# Nanobody mutations against a Myroides transcriptional regulator

The target is a winged helix-turn-helix transcriptional regulator from Myroides.

Target sequence: MAKSDEKTTKCPAEELLKTLGGKWKVHIIHITEEEPKRFRDYMRLLEGANKQSVSVALKELEEDGFLIKSVIKERPLHIEYSLTERAKLVIPVLDNLYNALQVT

Starting nanobody, numbered sequentially along the chain: QVQLVESGGGLVQAGGSLRLSCAASGSTSSIFIMGWYRQAPGKERELVAAIGIAIGSTYYADSVKGRFTISRDNAKNTVYLQMNSLKPEDTAVYYCAALLSPLLPLYWGQGTQVTVSS

Backbone model:
Amino acid sequence: MAKSDEKTTKCPAEELLKTLGGKWKVHIIHITEEEPKRFRDYMRLLEGANKQSVSVALKELEEDGFLIKSVIKERPLHIEYSLTERAKLVIPVLDNLYNALQVT
Amino acid sequence: QVQLVESGGGLVQAGGSLRLSCAASGSTSSIFIMGWYRQAPGKERELVAAIGIAIGSTYYADSVKGRFTISRDNAKNTVYLQMNSLKPEDTAVYYCAALLSPLLPLYWGQGTQVTVSS
């Protein structure tokens, strides 16, 4: 399903903020920046998060093309999440946006 | 639909410089972000530098900060990567990538080889 034929006046930055504006999503991306992470790493690092909200955020990030869910071993089951190439490109833009908002 | 063509790669001595170019064609007015990735043999592809097309904000990987500069020429729909003080560790195929929308896959060029001899 290609959106390349549909010209839109939407600001890409606004689209990006709406896509990543859900609970935990930006923080999950930053946590995953240095190396792949397991679900338990997110639970440890996201203060105040519950399993359901983190599970939903991870699923949505995977569906939207920002995370890759990889089965490393099946016995015992070992699943890791890593950033897609798209997410790696997007992070610098998010960091610049946050820096701009902090200046005032 | 966007097509990306890299050029400017080659063989260079350590300490030397190269300038890579990535020319975009097609529906280029929609390009949001462009970036350079690289992949050395046996290693994962890594983001090297990125630039926001409208705002001009830039990003650099720690391994290239101070040595590489990304820039843009919007009139030519071209992004450049100036690579200075090159090291053998910079040897890789360099790929240009473009993002048109956060929800669309990246567009990729075919890559250009950079080889830095010691």
């Amino acid at each position: 399903m290609a959106k390349s034929d549909e010209k839109t006046t939407k600001c890409p930055a606004e689209e990006l903020l709406k896509t990543l504006g859900g609970k935990w999503k930006v923080h999950i991306i930053h946590i995953t920046e240095e190396e792949p992470k397991r679900f338990r790493d997110y639970m440890r690092l996201l203060e105040g998060a519950n399993k359901q909200s983190v599970s939903v955020a991870l699923k949505e990030l995977e569906e939207d093309g920002f995370l890759i869910k990889s089965v490393i071993k099946e016995r015992p089951l070992h699943i890791e999440y890593s950033l897609t190439e798209r997410a790696k490109l997007v992070i610098p833009v998010l960091d610049n946006l946050y820096n701009a908002l902090q200046v005032t | 639909q966007v097509q990306l063509v890299e050029s400017g790669g080659g063989l260079v001595q350590a300490g030397g410089s190269l300038r890579l170019s990535c020319a975009a064609s097609g529906s280029t007015s929609s390009i949001f972000i462009m970036g350079w990735y690289r992949q050395a043999p046996g290693k994962e592809r890594e983001l090297v530098a990125a630039i926001g097309i409208a705002i001009g904000s830039t990003y650099y990987a720690d391994s290239v900060k101070g040595r590489f500069t990304i820039s843009r020429d919007n009139a030519k729909n071209t992004v450049y990567l100036q690579m200075n003080s090159l090291k053998p560790e910079d040897t890789a195929v360099y790929y240009c990538a473009a993002l048109l929308s956060p929800l669309l896959p990246l567009y990729w060029g075919q890559g250009t080889q950079v080889t830095v001899s010691s």

Every structure and outcome here is a computer prediction, not a measurement.

## L99N

The starting nanobody is the first template, the design to be mutated and compared against. It has no reliable placement on the target, so the contacts of its CDR3 residue L99 are unknown. What does asparagine do here?

Result: The mutant is less likely to bind, by the model. Its placement is also uncertain, so contacts cannot explain the drop.

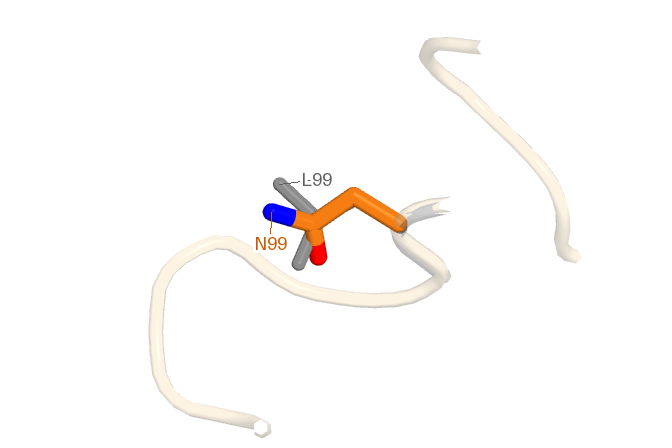
L99N, with the old binder laid onto the new pose and no target residue near enough to draw; close-ups show old side chains gray, new ones orange and target residues blue. Each close-up shows one of several predicted models, with close polar atoms joined by dashes; the description keeps to bonds found in a majority of the models.

## S27A

Binder S27, in CDR1, likewise has no known partner. Does removing its hydroxyl matter?

Result: The predicted chance of binding is about the same, and the template stays. The nanobody still finds no definite position.

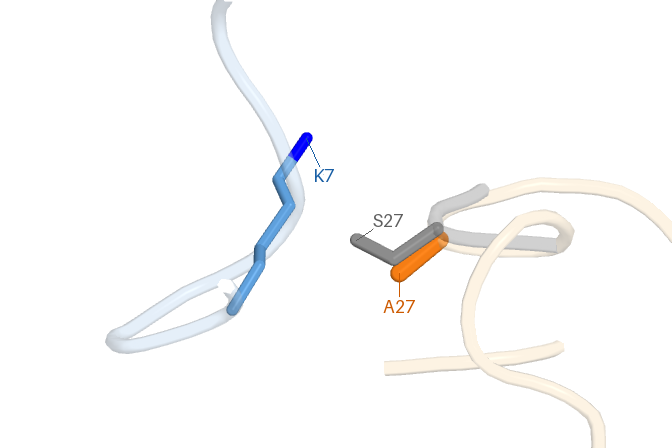
S27A, shown with target K7.

## G52E

Binder G52, in CDR2, has no side chain and no established contacts. What follows when it becomes glutamate?

Result: The model makes this mutant far more likely to bind, and it becomes the template. The nanobody now settles into a defined position, with E52 against target V93. Glutamate's methylene groups may offer the valine a nonpolar surface, or replacing glycine may steady the loop; the contact alone hardly explains so large a gain.

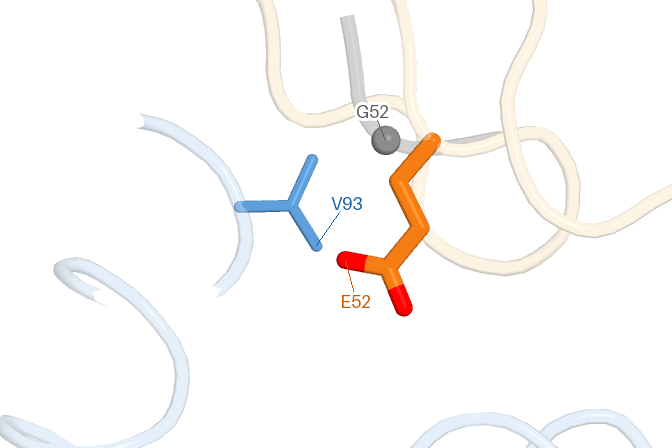
G52E, shown with target V93.

## L106I

In the G52E template, CDR3 residue L106 rests against target E85 and R86. How does its isomer isoleucine compare?

Result: Binding is less likely, by the model. I106 keeps those partners and adds target L89, while binder T58 gains a backbone hydrogen bond to target N96 and binder P102 reaches target P12. However, binder F32 leaves target V93 and binder Y37 leaves target E85. The altered branching may shift the interface at the expense of more valuable contacts.

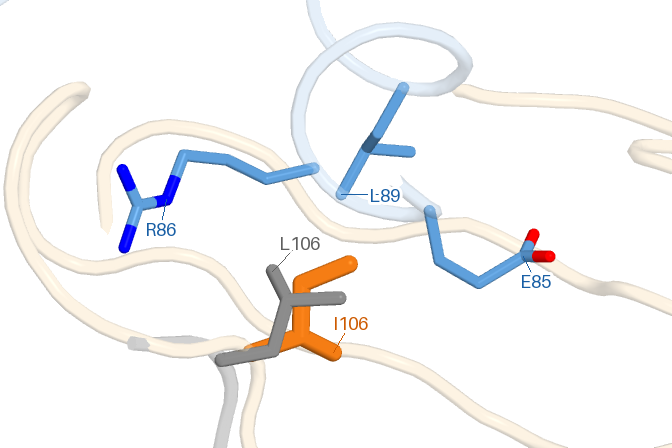
L106I, shown with target E85, R86 and L89.

## E52P

Binder E52 lies against target V93. What is the effect of proline at this CDR2 position?

Result: The mutant is predicted to be less likely to bind. P52 still meets target V93, but binder L103 loses target T19. Proline's constrained backbone may change how the nanobody sits.

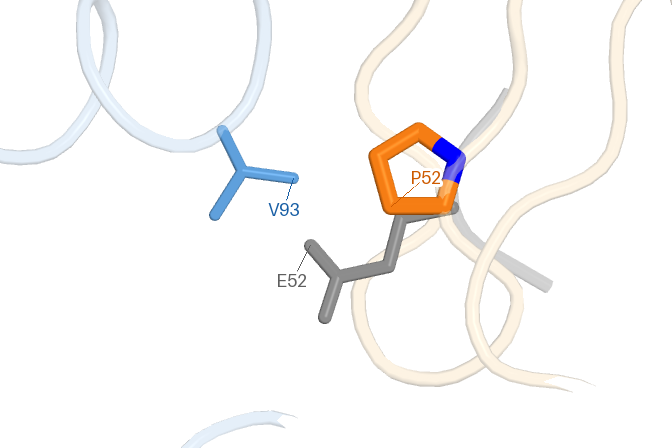
E52P, shown with target V93.

## P102T

Binder P102, in CDR3, contacts target E15 and L16, and its backbone hydrogen-bonds to target R86. How does threonine fare in its place?

Result: Predicted binding becomes far less likely, and the nanobody no longer has a dependable placement. The proline ring probably holds the loop in a shape that engages both target helices at once.

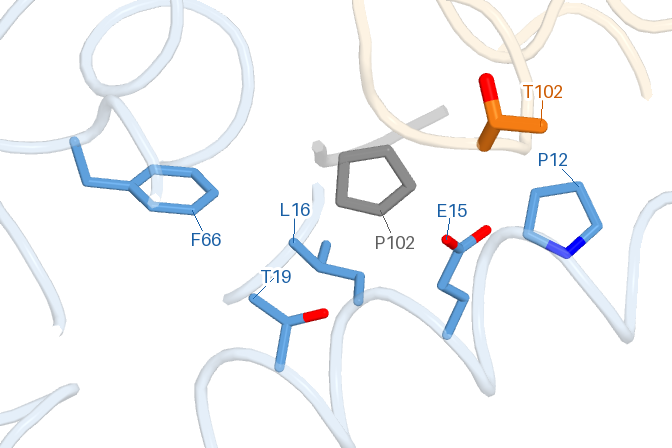
P102T laid onto the template's pose, with target P12, E15, L16, T19 and F66.

## S101M

Binder S101, in CDR3, forms a hydrogen bond with target E15. What happens with the longer, nonpolar methionine?

Result: This mutant is more likely to bind, by the model, making G52E/S101M the template. M101 lies along target K10, P12 and E15. Binder P102 gains target P12, and binder L103 now touches target E15 and hydrogen-bonds to it through the backbone. The broader packing and the new backbone bond seem to more than repay the loss of serine's bond.

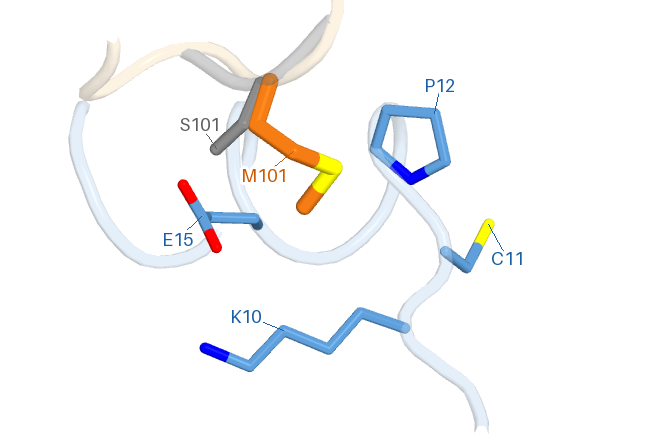
S101M, shown with target K10, C11, P12 and E15.

## I53L

Binder I53, in CDR2, makes no consistent contact with the target. Does leucine change anything?

Result: The model finds binding about equally likely, so I53 stays. Leucine has no lasting partner either, which probably explains why the swap matters so little.

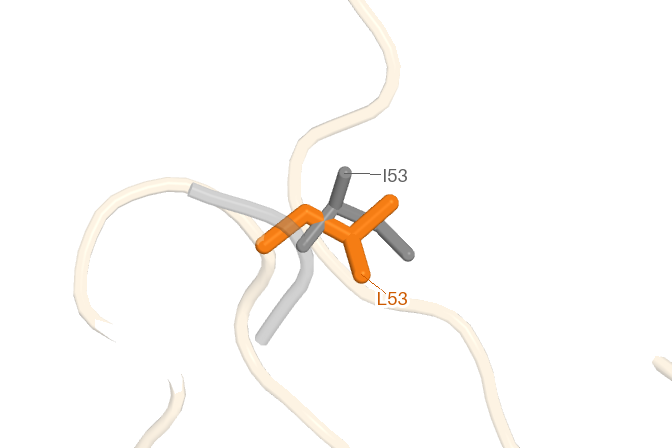
I53L, with no target residue near enough to draw.

## F32L

Binder F32, in CDR1, covers a nonpolar patch formed by target P12, A13, L16 and V93. How does leucine, also nonpolar, perform there?

Result: The mutant is far less likely to bind in the prediction, and its position on the target becomes uncertain. Leucine is presumably too small to span the patch as an aromatic ring does.

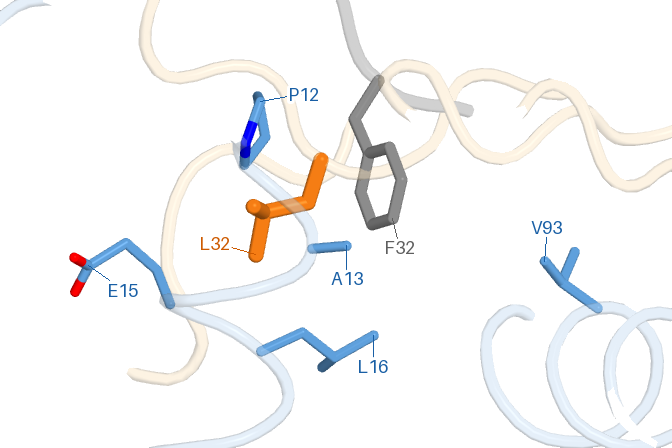
F32L, shown with target P12, A13, E15, L16 and V93.

## L103G

Binder L103, in CDR3, leans on target E15 and D64, with a backbone hydrogen bond to the former. What comes of removing its side chain?

Result: By the model, binding is far less likely, with no trustworthy arrangement of the complex. Glycine could in principle keep the backbone bond, so lost packing or a looser loop is the likelier cause.

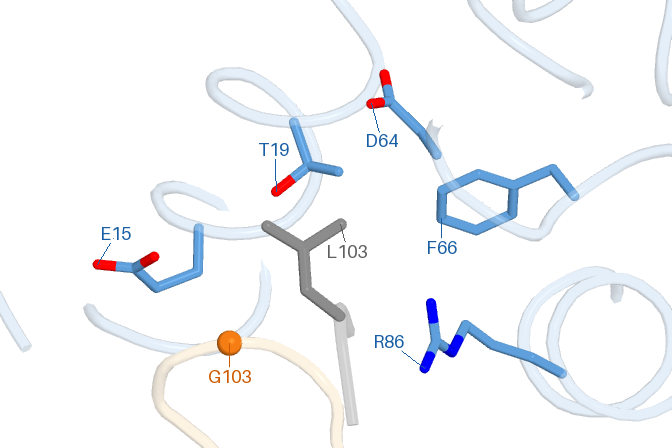
L103G, shown with target E15, T19, D64, F66 and R86.

## M101F

Binder M101 stretches from CDR3 across target K10, P12 and E15. What does phenylalanine do at this site?

Result: It leaves the nanobody far less likely to bind, by the model, and without a clear docking position. A flexible, unbranched chain can probably follow this surface where a rigid ring cannot. Even the small serine allows a defined complex, which suggests the ring gets in the way.

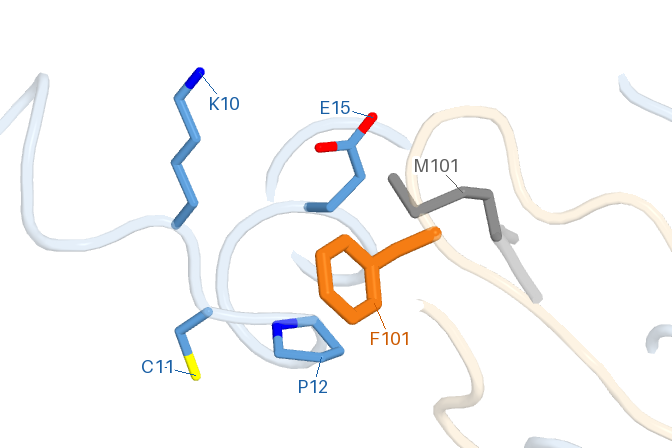
M101F, shown with target K10, C11, P12 and E15.

## F32W

The template's F32 still sits on target P12, A13, L16 and V93. How does tryptophan compare in this CDR1 position?

Result: The model rates the mutant more likely to bind, and F32W/G52E/S101M becomes the template. W32 keeps target P12, L16 and V93 and trades A13 for V90, while binder L103 gives up its packing and backbone bond with target E15. With leucine below phenylalanine and tryptophan above it, this patch appears to reward a broad aromatic surface.

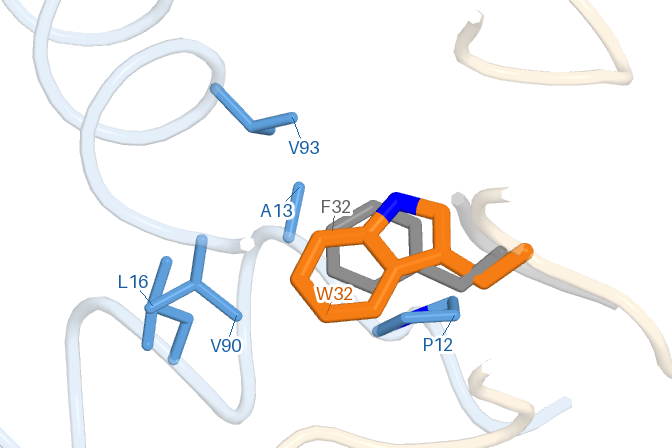
F32W, shown with target P12, A13, L16, V90 and V93.

## L103N

In the new template, CDR3 residue L103 touches target D64 and F66. What is the effect of asparagine, similar in size but polar?

Result: The computed likelihood of binding falls. N103 turns to target E15, touching it and forming a hydrogen bond. Binder L99 gains target L89, and binder I33 loses target V90. Taken with the glycine mutant, this suggests that nonpolar bulk here is worth more than the new polar bond.

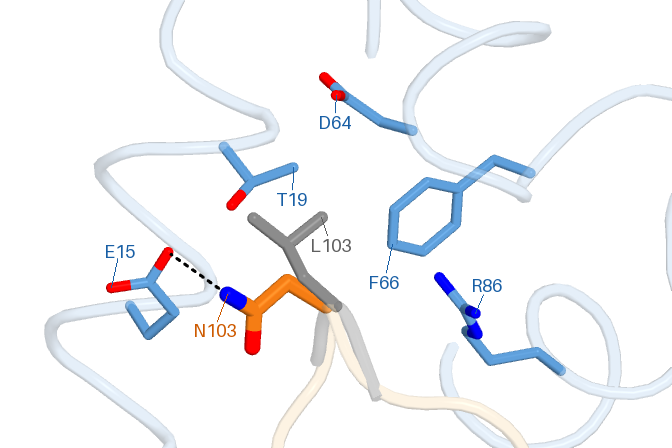
L103N, shown with target E15, T19, D64, F66 and R86.

## I33G

Binder I33, in CDR1, nestles against target L89, V90 and V93. What happens when it becomes glycine?

Result: The mutant is far less likely to bind, according to the model, which can no longer place it with confidence. Removing the side chain probably leaves a gap over the hydrophobic face of this helix.

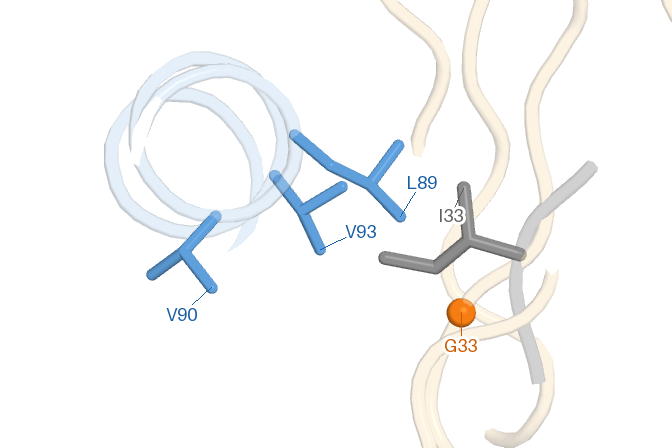
I33G, shown with target L89, V90 and V93.

## G35V

Binder G35, in CDR1, only grazes target L89. What does adding a valine side chain do?

Result: Binding becomes far less likely in the model, and no settled complex emerges. There may be no room for valine, whether against target L89 or among the nanobody's own side chains.

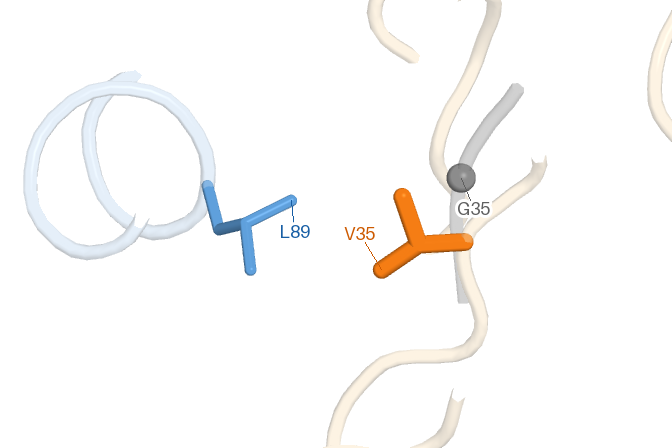
G35V, shown with target L89.

## E52Y

In this template, CDR2 residue E52 just brushes target V93. How does tyrosine fare?

Result: The mutant is less likely to bind, by the model. Y52 presses on target V93 and hydrogen-bonds to the backbone of target L89. Binder M101 adds target C11, and binder L103 recovers its packing and backbone bond with target E15. Yet binder W32 and I33 both lose target V90, and binder L103 loses target F66. The bulky ring may displace hydrophobic contacts that matter more than those it brings.

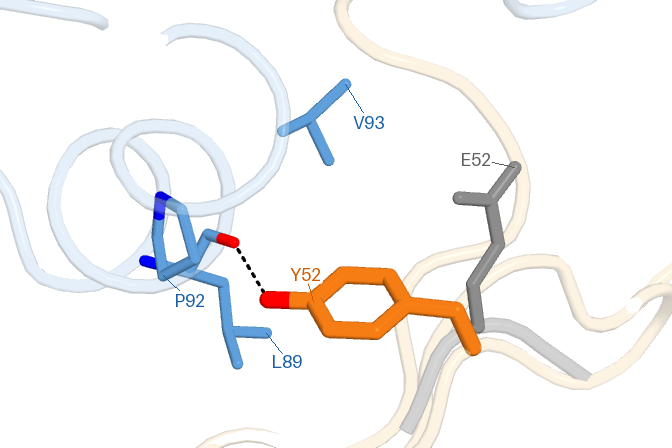
E52Y, shown with target L89, P92 and V93.

## L99Y

Binder L99, in CDR3, now has a defined partner in target R86. What follows from placing tyrosine there?

Result: The prediction is that binding is far less likely, with the nanobody's position unresolved. Tyrosine can stack on arginine, but the space here may be too tight for a ring.

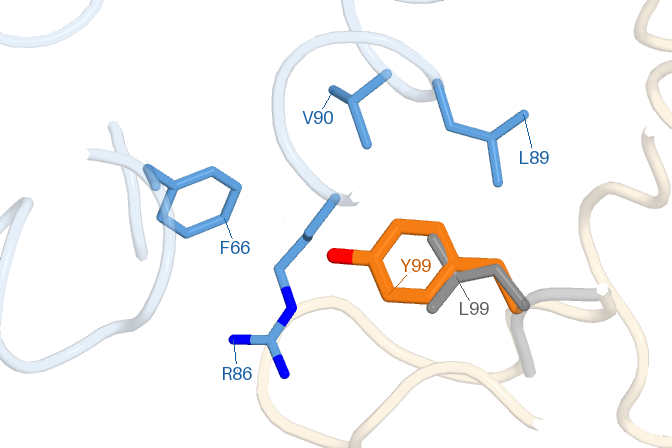
L99Y, shown with target F66, R86, L89 and V90.

## Y59P

Binder Y59, in CDR2, rests on target P92. What does the change to proline bring?

Result: The modelled chance of binding is essentially unchanged, and the template keeps Y59. P59 still meets target P92. Binder E52 and L99 settle against target V93 and L89, respectively, and binder S57 hydrogen-bonds to target N96. Either the aromatic ring contributes little or these gains offset its loss.

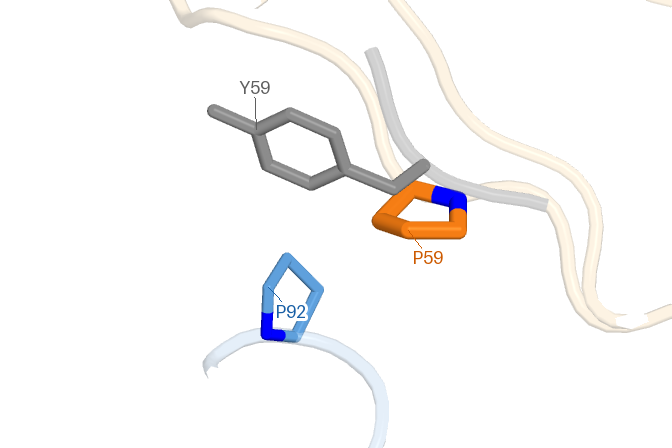
Y59P, shown with target P92.

## L99F

Binder L99 remains against target R86. How does phenylalanine, which lacks tyrosine's hydroxyl, do in this CDR3 position?

Result: This mutant too is far less likely to bind, by the model, and has no reliable placement. Ring bulk therefore seems a better explanation than the hydroxyl. Asparagine also falls short, though in the starting design, so a medium-sized aliphatic side chain appears to fit best.

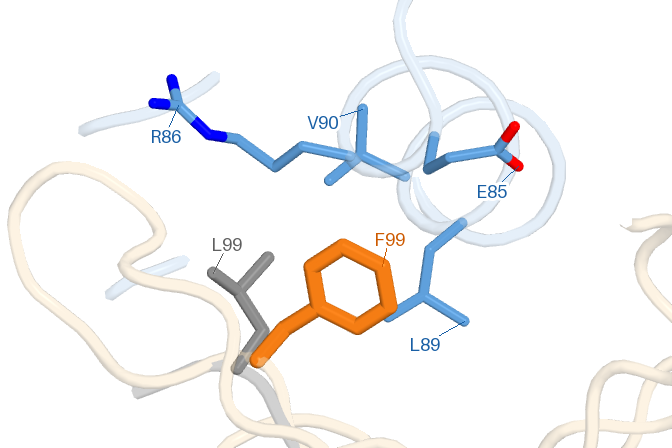
L99F laid onto the template's pose, with target E85, R86, L89 and V90.

## F32W/G52E/S101M

The best design overall carries F32W/G52E/S101M. By the model it is far more likely to bind than the starting nanobody, although its interface is predicted with only moderate confidence.

Final sequence: QVQLVESGGGLVQAGGSLRLSCAASGSTSSIWIMGWYRQAPGKERELVAAIEIAIGSTYYADSVKGRFTISRDNAKNTVYLQMNSLKPEDTAVYYCAALLMPLLPLYWGQGTQVTVSS

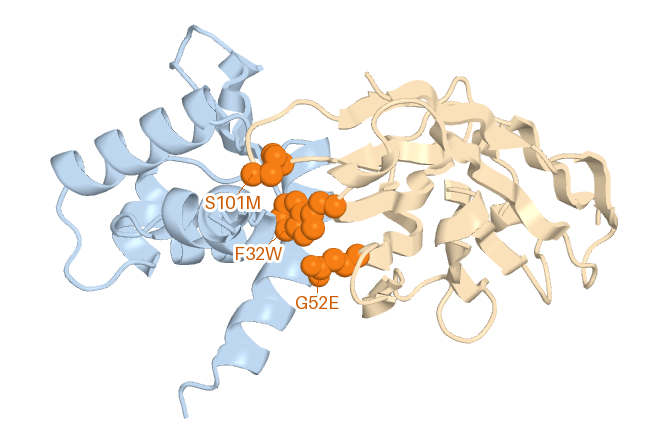
The final complex, with the target pale blue, the binder pale orange and the side chains changed by F32W/G52E/S101M as orange spheres.

## What this target wants from a binder

The predictions favor close hydrophobic packing on the target's helices. In CDR1, a large aromatic at binder position 32 covers target P12, L16, V90 and V93, while the aliphatic binder I33 meets target L89, V90 and V93.

In CDR3, they favor a flexible methionine at 101 along target K10, P12 and E15, proline at 102, and leucines at 99, 103 and 106. Target R86 appears to anchor this loop: binder L99 and L106 lie against it, and the backbones of binder P102 and L104 hydrogen-bond to it. Binder L103 extends the interface to target D64 and F66.

In CDR2, glutamate is the best residue tried at 52, for reasons its light contact does not settle, while the swaps at 53 and 59 make little difference. The binder's framework also takes part, with Y37 and W108 on target E85 and L47 on target L89, though these positions are untested.

The predictions argue against shrinking binder residues 32, 33 or 103, replacing the proline at 102 with threonine, putting aromatic rings at 52, 99 or 101, and filling position 35 with valine. They also disfavor mutations that add hydrogen bonds while pulling CDR1 away from target V90 or V93.